Designing a minibinder for a putative restriction endonuclease domain-containing protein

The target is a putative restriction endonuclease domain-containing protein from Cyanophyceae.

Target sequence: MTQAIVTTTETVNNPISSESSISKPEEQLLWASSDLELMPNNGNRYEIINGELYVTRAPHNKHQKTCGRFFTVLDVWSRATKLGEAEIGAGLIFGDNDDVIPDVIWMSKEKYAALIDDTGHFRGAPELVIEVLSSGTDNEKRDRQVKLKLYSNHGVLEYWIADWRTKQIEIYRRENGILKLAMTLFNSDTLTSPLLPEFSCLISQLFE

Starting binder: MSDVEFASPEERRRAALKAVRAALPDGEDVADYRLQLSSNNGVIMTPKDNPDGPATVTRFRAVPRR

The two are predicted to dock like this:
Amino acid sequence: MTQAIVTTTETVNNPISSESSISKPEEQLLWASSDLELMPNNGNRYEIINGELYVTRAPHNKHQKTCGRFFTVLDVWSRATKLGEAEIGAGLIFGDNDDVIPDVIWMSKEKYAALIDDTGHFRGAPELVIEVLSSGTDNEKRDRQVKLKLYSNHGVLEYWIADWRTKQIEIYRRENGILKLAMTLFNSDTLTSPLLPEFSCLISQLFE
Amino acid sequence: MSDVEFASPEERRRAALKAVRAALPDGEDVADYRLQLSSNNGVIMTPKDNPDGPATVTRFRAVPRR
């Protein structure tokens, strides 16, 4: 005997701060990594951070181009040096309630071997994570606050936040156990990293 | 008139996602909302551009099919 699902919808003012007796903290359900298999295939990106579901609209074409440029410069360097692997749009799972899709990551060969699982997802912290900002207050809060804390807590060594609109890169580096803003690079600057010996890239080339 | 309980947390989340789809107005994108699961078989959809304004609460329940 199959079950039917019945729904009732209403509009509520201030549903979280309402004096109506809603007992949320004790009975709130967390989103899990396995729930992502149930999401519609509609071009949106679905991520889970601390059990909260983040849904991001299909990105601007310049966002995608910027991601591709970061991947390309890292992939060319990685293939030439054989020191690691770059990935674009890869699934990154820190736990059942933390399942994200960073725009670009880079891992040493040692980390790649340690983090890849049988399904082709990565389980744990890469050395380098790159997020390219999408417009909107919620997207910026996610990358500058929520994801920064997530990556810091799990041991990421460098976290780069790139903004194709302003042509700037914020570089966070792990210091004393947490990711701290080390510098902001502007369009005329050169990008380097202690993670990537002899890697060098004009910032302007990433935002063309 | 009797509801049945969901067989698993996964089936409950599946029902929640169906409820979101049913409640989403035509032409709207789920990406424009914050989605929260509630303790009373509900999904709260709060518009990202008006987080202090009205939200949509959709309750869902399972019933035997006849």

All structures and binding effects here are computed, and none has been tested by experiment.

1. Here is the call for the binder edits L17D and A31E: predicted binding is down. In our template, the starting design, L17 on the helix lies against target W31, L38 and M39, while A31, in a loop, meets target V55 and R57. The mutant cannot be placed reliably on the target. Burying an acid among hydrophobic side chains is a plausible cost, though either edit could be responsible.

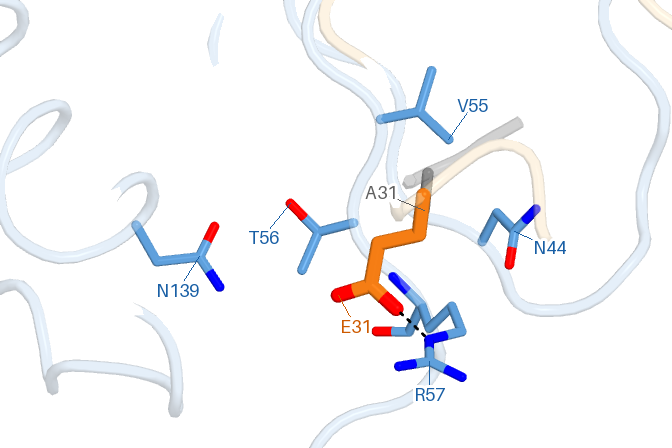
A31E near target V55 and R57, with the old side chain gray, the new one orange and target residues blue. Here and below, any dashes link polar atoms that lie close in one sampled model; the description keeps to bonds found in a majority of the models.

2. For the V4H and A31L mutant, we'd expect binding to be weaker than the template's. Binder V4, in a loop, originally touches target Q3, and the mutant's contacts are too uncertain to read. Leucine may be too bulky for alanine's place beside target V55 and R57, but we cannot separate its effect from the histidine's.

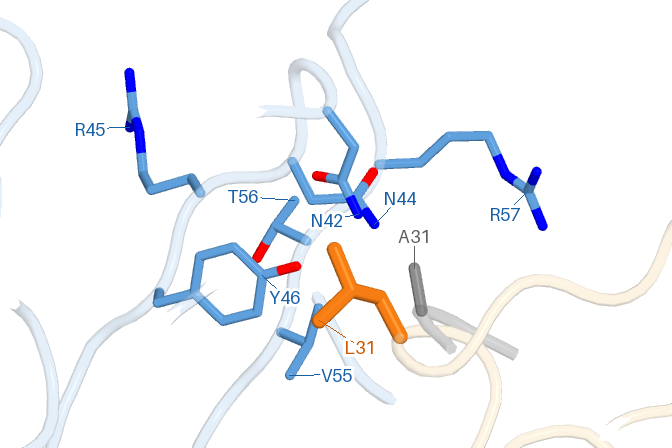
A31L, laid onto the template's pose, near target N44, V55 and R57.

3. Incorporating A31R and A62P is predicted to reduce affinity. Binder A62 sits in the third strand against target Q3, between residues that pair with the target's backbone. No dependable complex emerges. Proline could distort that pairing, and arginine could crowd or repel target R57.

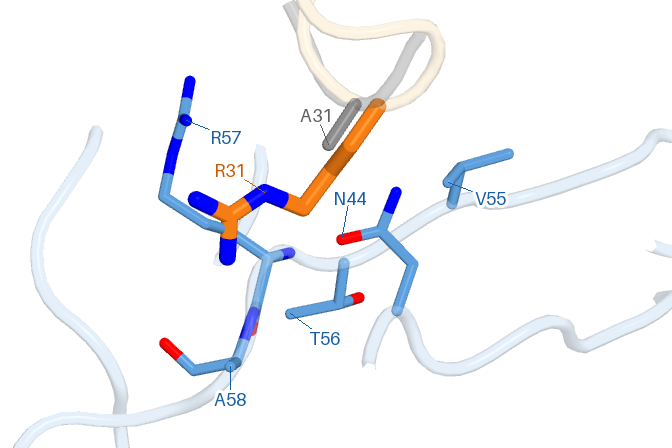
A31R, laid onto the template's pose, near target V55, T56 and R57.

4. For R12I with R13L, both on the helix, the call is that modeled binding is down. Binder R12 only grazes target L29, but R13 forms a salt bridge with target D35 and a hydrogen bond to the backbone of target L30. Leucine's side chain can do neither, which makes R13L the likelier cause, although the mutant's placement is unresolved.

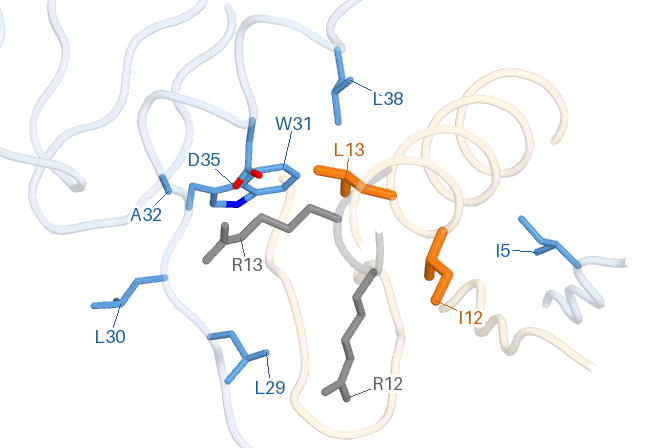
R12I and R13L near target L29, L30 and D35.

5. With I44V and K48I, we'd expect binding on par with the template's. In the second strand, valine keeps isoleucine's contact with target P15. In the following loop, I48 gives up lysine's hydrogen bond to the backbone of target V55 and finds no lasting partner. That bond seems dispensable, or is offset as the helix's contacts shift. Neither edit is kept.

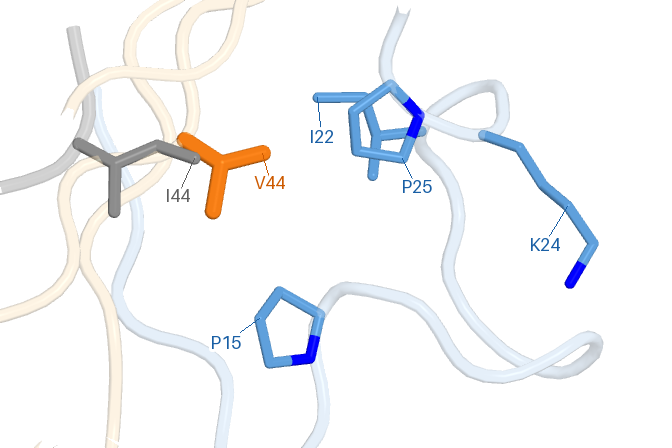
I44V near target P15, I22 and P25.

6. Incorporating R65E is not expected to alter affinity. Near the binder's C terminus, arginine touches and hydrogen-bonds to target T2. Glutamate loses the bond but rests against target T2 and Q3. This position appears to tolerate either charge, and the template stays as it is.

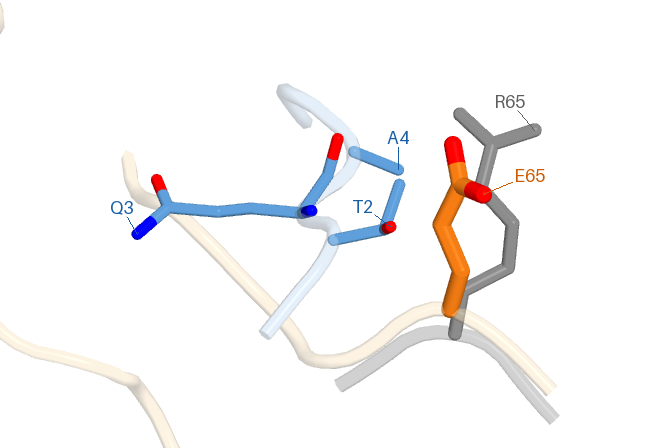
R65E beside target T2, Q3 and A4.

7. Here is the call for A31R with R59I: predicted binding is down. Binder R59, in the third strand, pairs with target T8 through its backbone, which isoleucine could in principle also do. We have no trustworthy pose in which to check. Suspicion again falls on replacing the small A31, though that edit is not isolated.

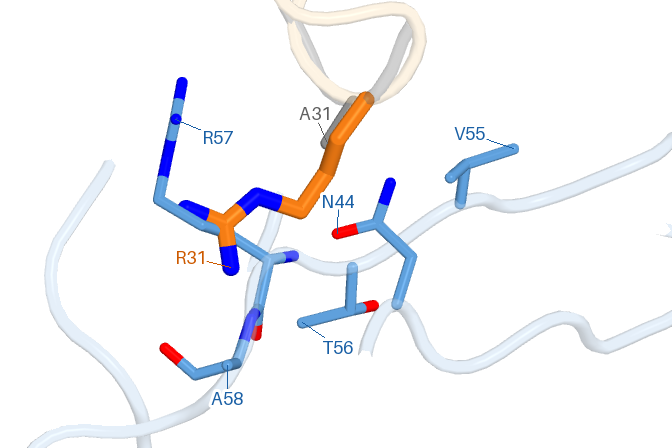
A31R, superimposed on the template's pose, beside target N44, V55 and R57.

8. For the V63I mutant, we'd expect binding to match the template's. Either side chain at this third-strand position lies against target A4 and V6, and the backbone hydrogen bond to target A4 persists. The extra carbon finds no new partner, and valine stays.

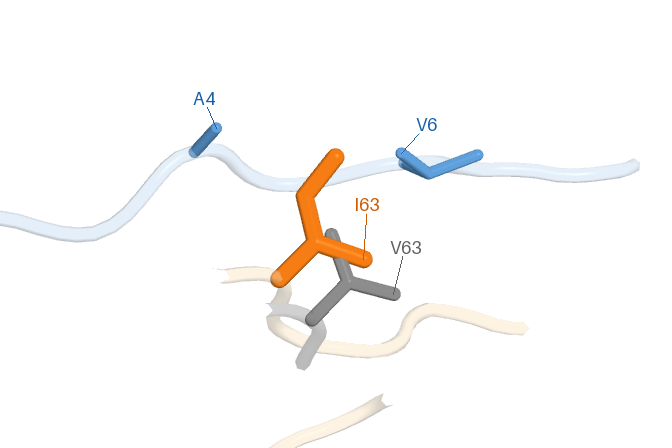
V63I beside target A4 and V6.

9. Incorporating S39E is predicted to boost affinity greatly. In the loop after the first strand, serine touches target E27, whereas glutamate lies against target E26. Two neighboring acids hardly explain a gain, so we look elsewhere. Binder R12 gains a salt bridge with target E26, and binder R14 gains one with target D35, plus a hydrogen bond to the backbone of target S34. Some contacts go, including binder L17's with target M39. The benefit may come from a resettled interface that better pairs the helix's arginines with target acids. This mutant becomes the template.

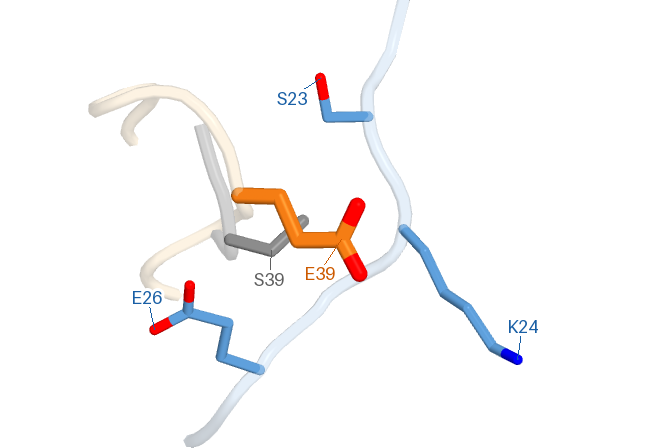
S39E, with the old binder laid onto the new pose, near target S23, K24 and E26.

10. For R21I with Q36F, the call is that computed binding is up. On the helix, R21 touches target L38 and hydrogen-bonds to its backbone. Isoleucine trades that bond for hydrophobic contact across target W31, L38 and M39. In the first strand, Q36 only brushes the target, while phenylalanine settles against target P25 and Q28. Both edits plausibly bury more nonpolar surface, and neither can take sole credit. Both join the template.

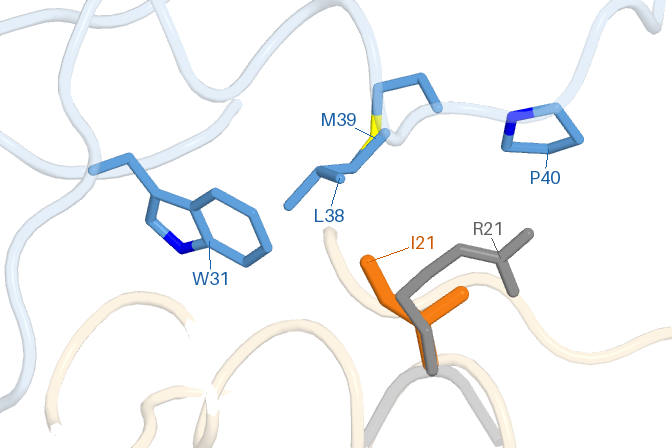
R21I beside target W31, L38, M39 and P40.

11. For the E11Q mutant, we'd expect binding on par with the template's. Glutamate on the helix hydrogen-bonds to target T2, while glutamine just skims target Q3. Neither the charge nor that bond seems to contribute much, and E11 stays.

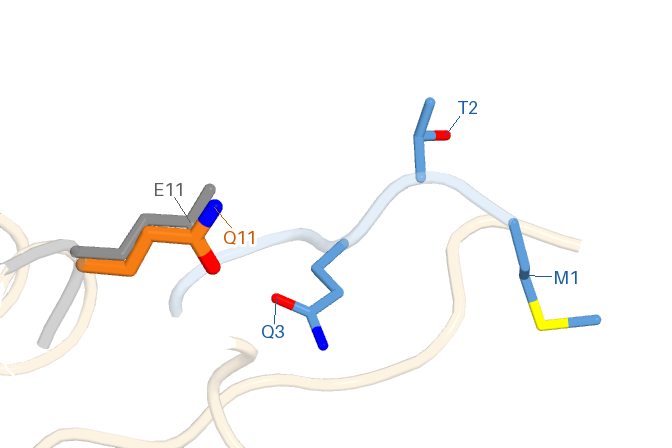
E11Q near target M1, T2 and Q3.

12. Incorporating I21R and F36T is predicted to reduce affinity. Arginine regains its hydrogen bond to the backbone of target L38 and touches target M39 and P40, but leaves target W31. Threonine meets target P25 and E27, with much less surface to offer than phenylalanine. This supports the value of hydrophobic packing, again without separating the two positions. The template keeps I21 and F36.

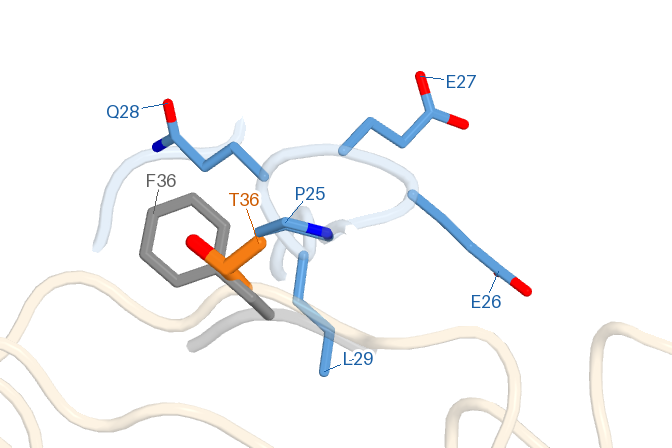
F36T near target P25, E27 and Q28.

13. Here is the call for T58V: predicted binding is flat. In the current template, this third-strand threonine rests against target V6, and the similarly shaped valine does the same. The hydroxyl appears unimportant, and the edit is not carried forward.

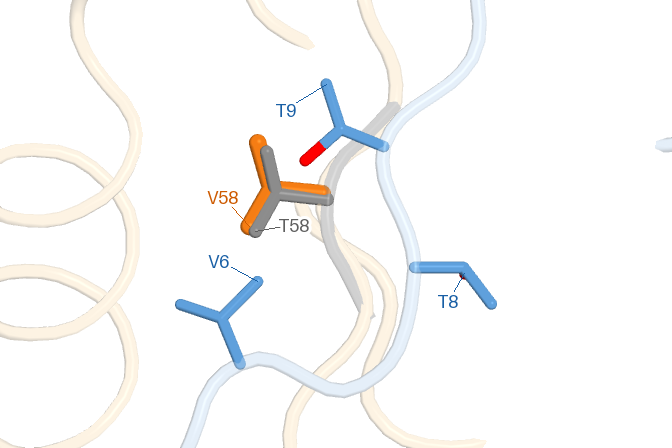
T58V near target V6, T8 and T9.

14. With R13Y and L17E, we'd expect binding to be far weaker than the template's. Binder R13 engages target L29, the backbone of target L30 and the charge of target D35, while binder L17 lies against target W31 and D35. The mutant has no reliable placement. Tyrosine cannot keep the salt bridge, and glutamate would put a negative charge beside a tryptophan and another acid, so both edits may undermine this face of the helix.

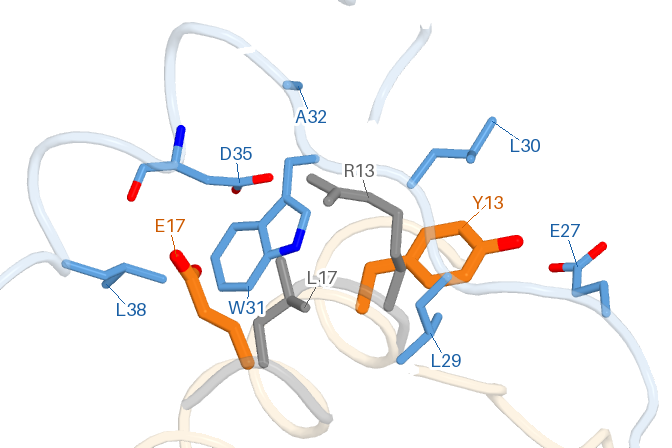
R13Y and L17E, laid onto the template's pose, near target L30, W31 and D35.

15. Incorporating A31E and L37K is predicted to reduce affinity sharply. Binder A31 fits against target L53, Y54 and V55. Of these, glutamate keeps only V55, though it adds a salt bridge with target R57. In the first strand, lysine retains leucine's contact with target L29 and backbone pairing with target E27, but loses the pairing with target E26. Binder R12 also loses its salt bridge to that residue. The new charge pair apparently cannot repay the wider disruption, whichever edit causes it.

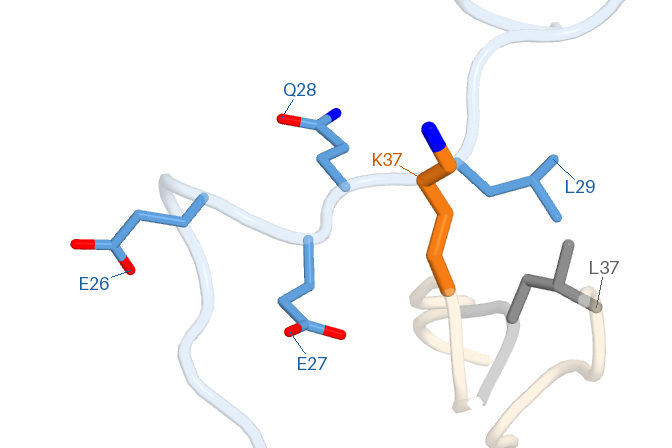
L37K beside target E26, E27 and L29.

16. For L37Y with E39Y, the call is that modeled binding is flat. Binder Y37 preserves the backbone pairing with target E26 and E27 and the contact with target L29. Binder Y39 still touches target E26, though the hydrogen bond there is lost. A negative charge at binder position 39 therefore seems unnecessary, at least alongside Y37. The template is unchanged.

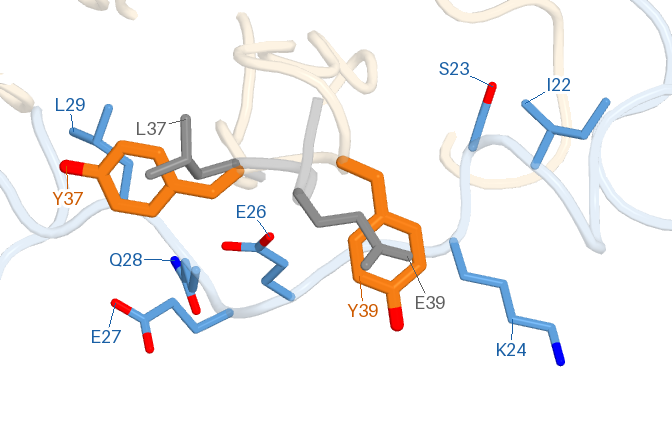
L37Y and E39Y near target S23, E26, E27 and L29.

The best design carries S39E, R21I and Q36F, and is predicted to bind far better than the start.

Final binder: MSDVEFASPEERRRAALKAVIAALPDGEDVADYRLFLSENNGVIMTPKDNPDGPATVTRFRAVPRR

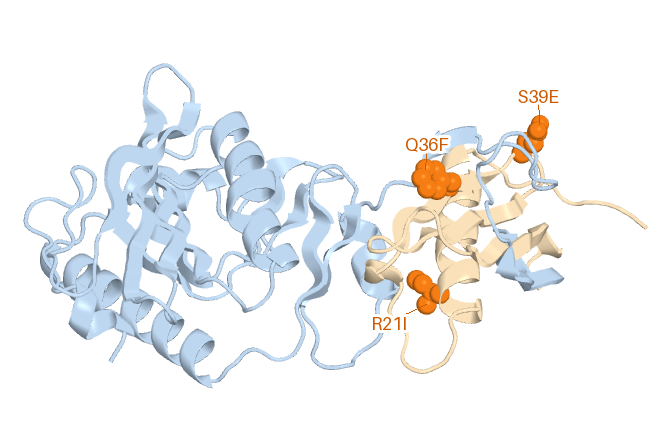
The final complex, with the target pale blue, the binder pale orange and the side chains from R21I, Q36F and S39E as orange spheres.

So what does this target want? The predictions favor a helix that combines positive charge with hydrophobic packing. Binder arginines 12, 13 and 14 meet the target acids E26, D35 and E37, while binder L17 and I21 together cover target W31, L38 and M39. In the first strand, they favor the aromatic F36, introduced together with I21, and leucine or tyrosine at 37, with backbone pairing to target E26 and E27 intact. Glutamate at binder position 39 gives the largest predicted gain, probably indirectly. The third strand pairs with the target's N-terminal backbone and tolerates conservative edits at binder positions 58 and 63.

The predictions disfavor mutants that put an acid at binder position 17, remove R13, enlarge A31, or place lysine at 37 or proline at 62. Each of those edits comes with a partner, so these cautions are inferences, best supported where the pattern repeats: keep arginine at 13, a hydrophobic side chain at 17 and a small one at 31.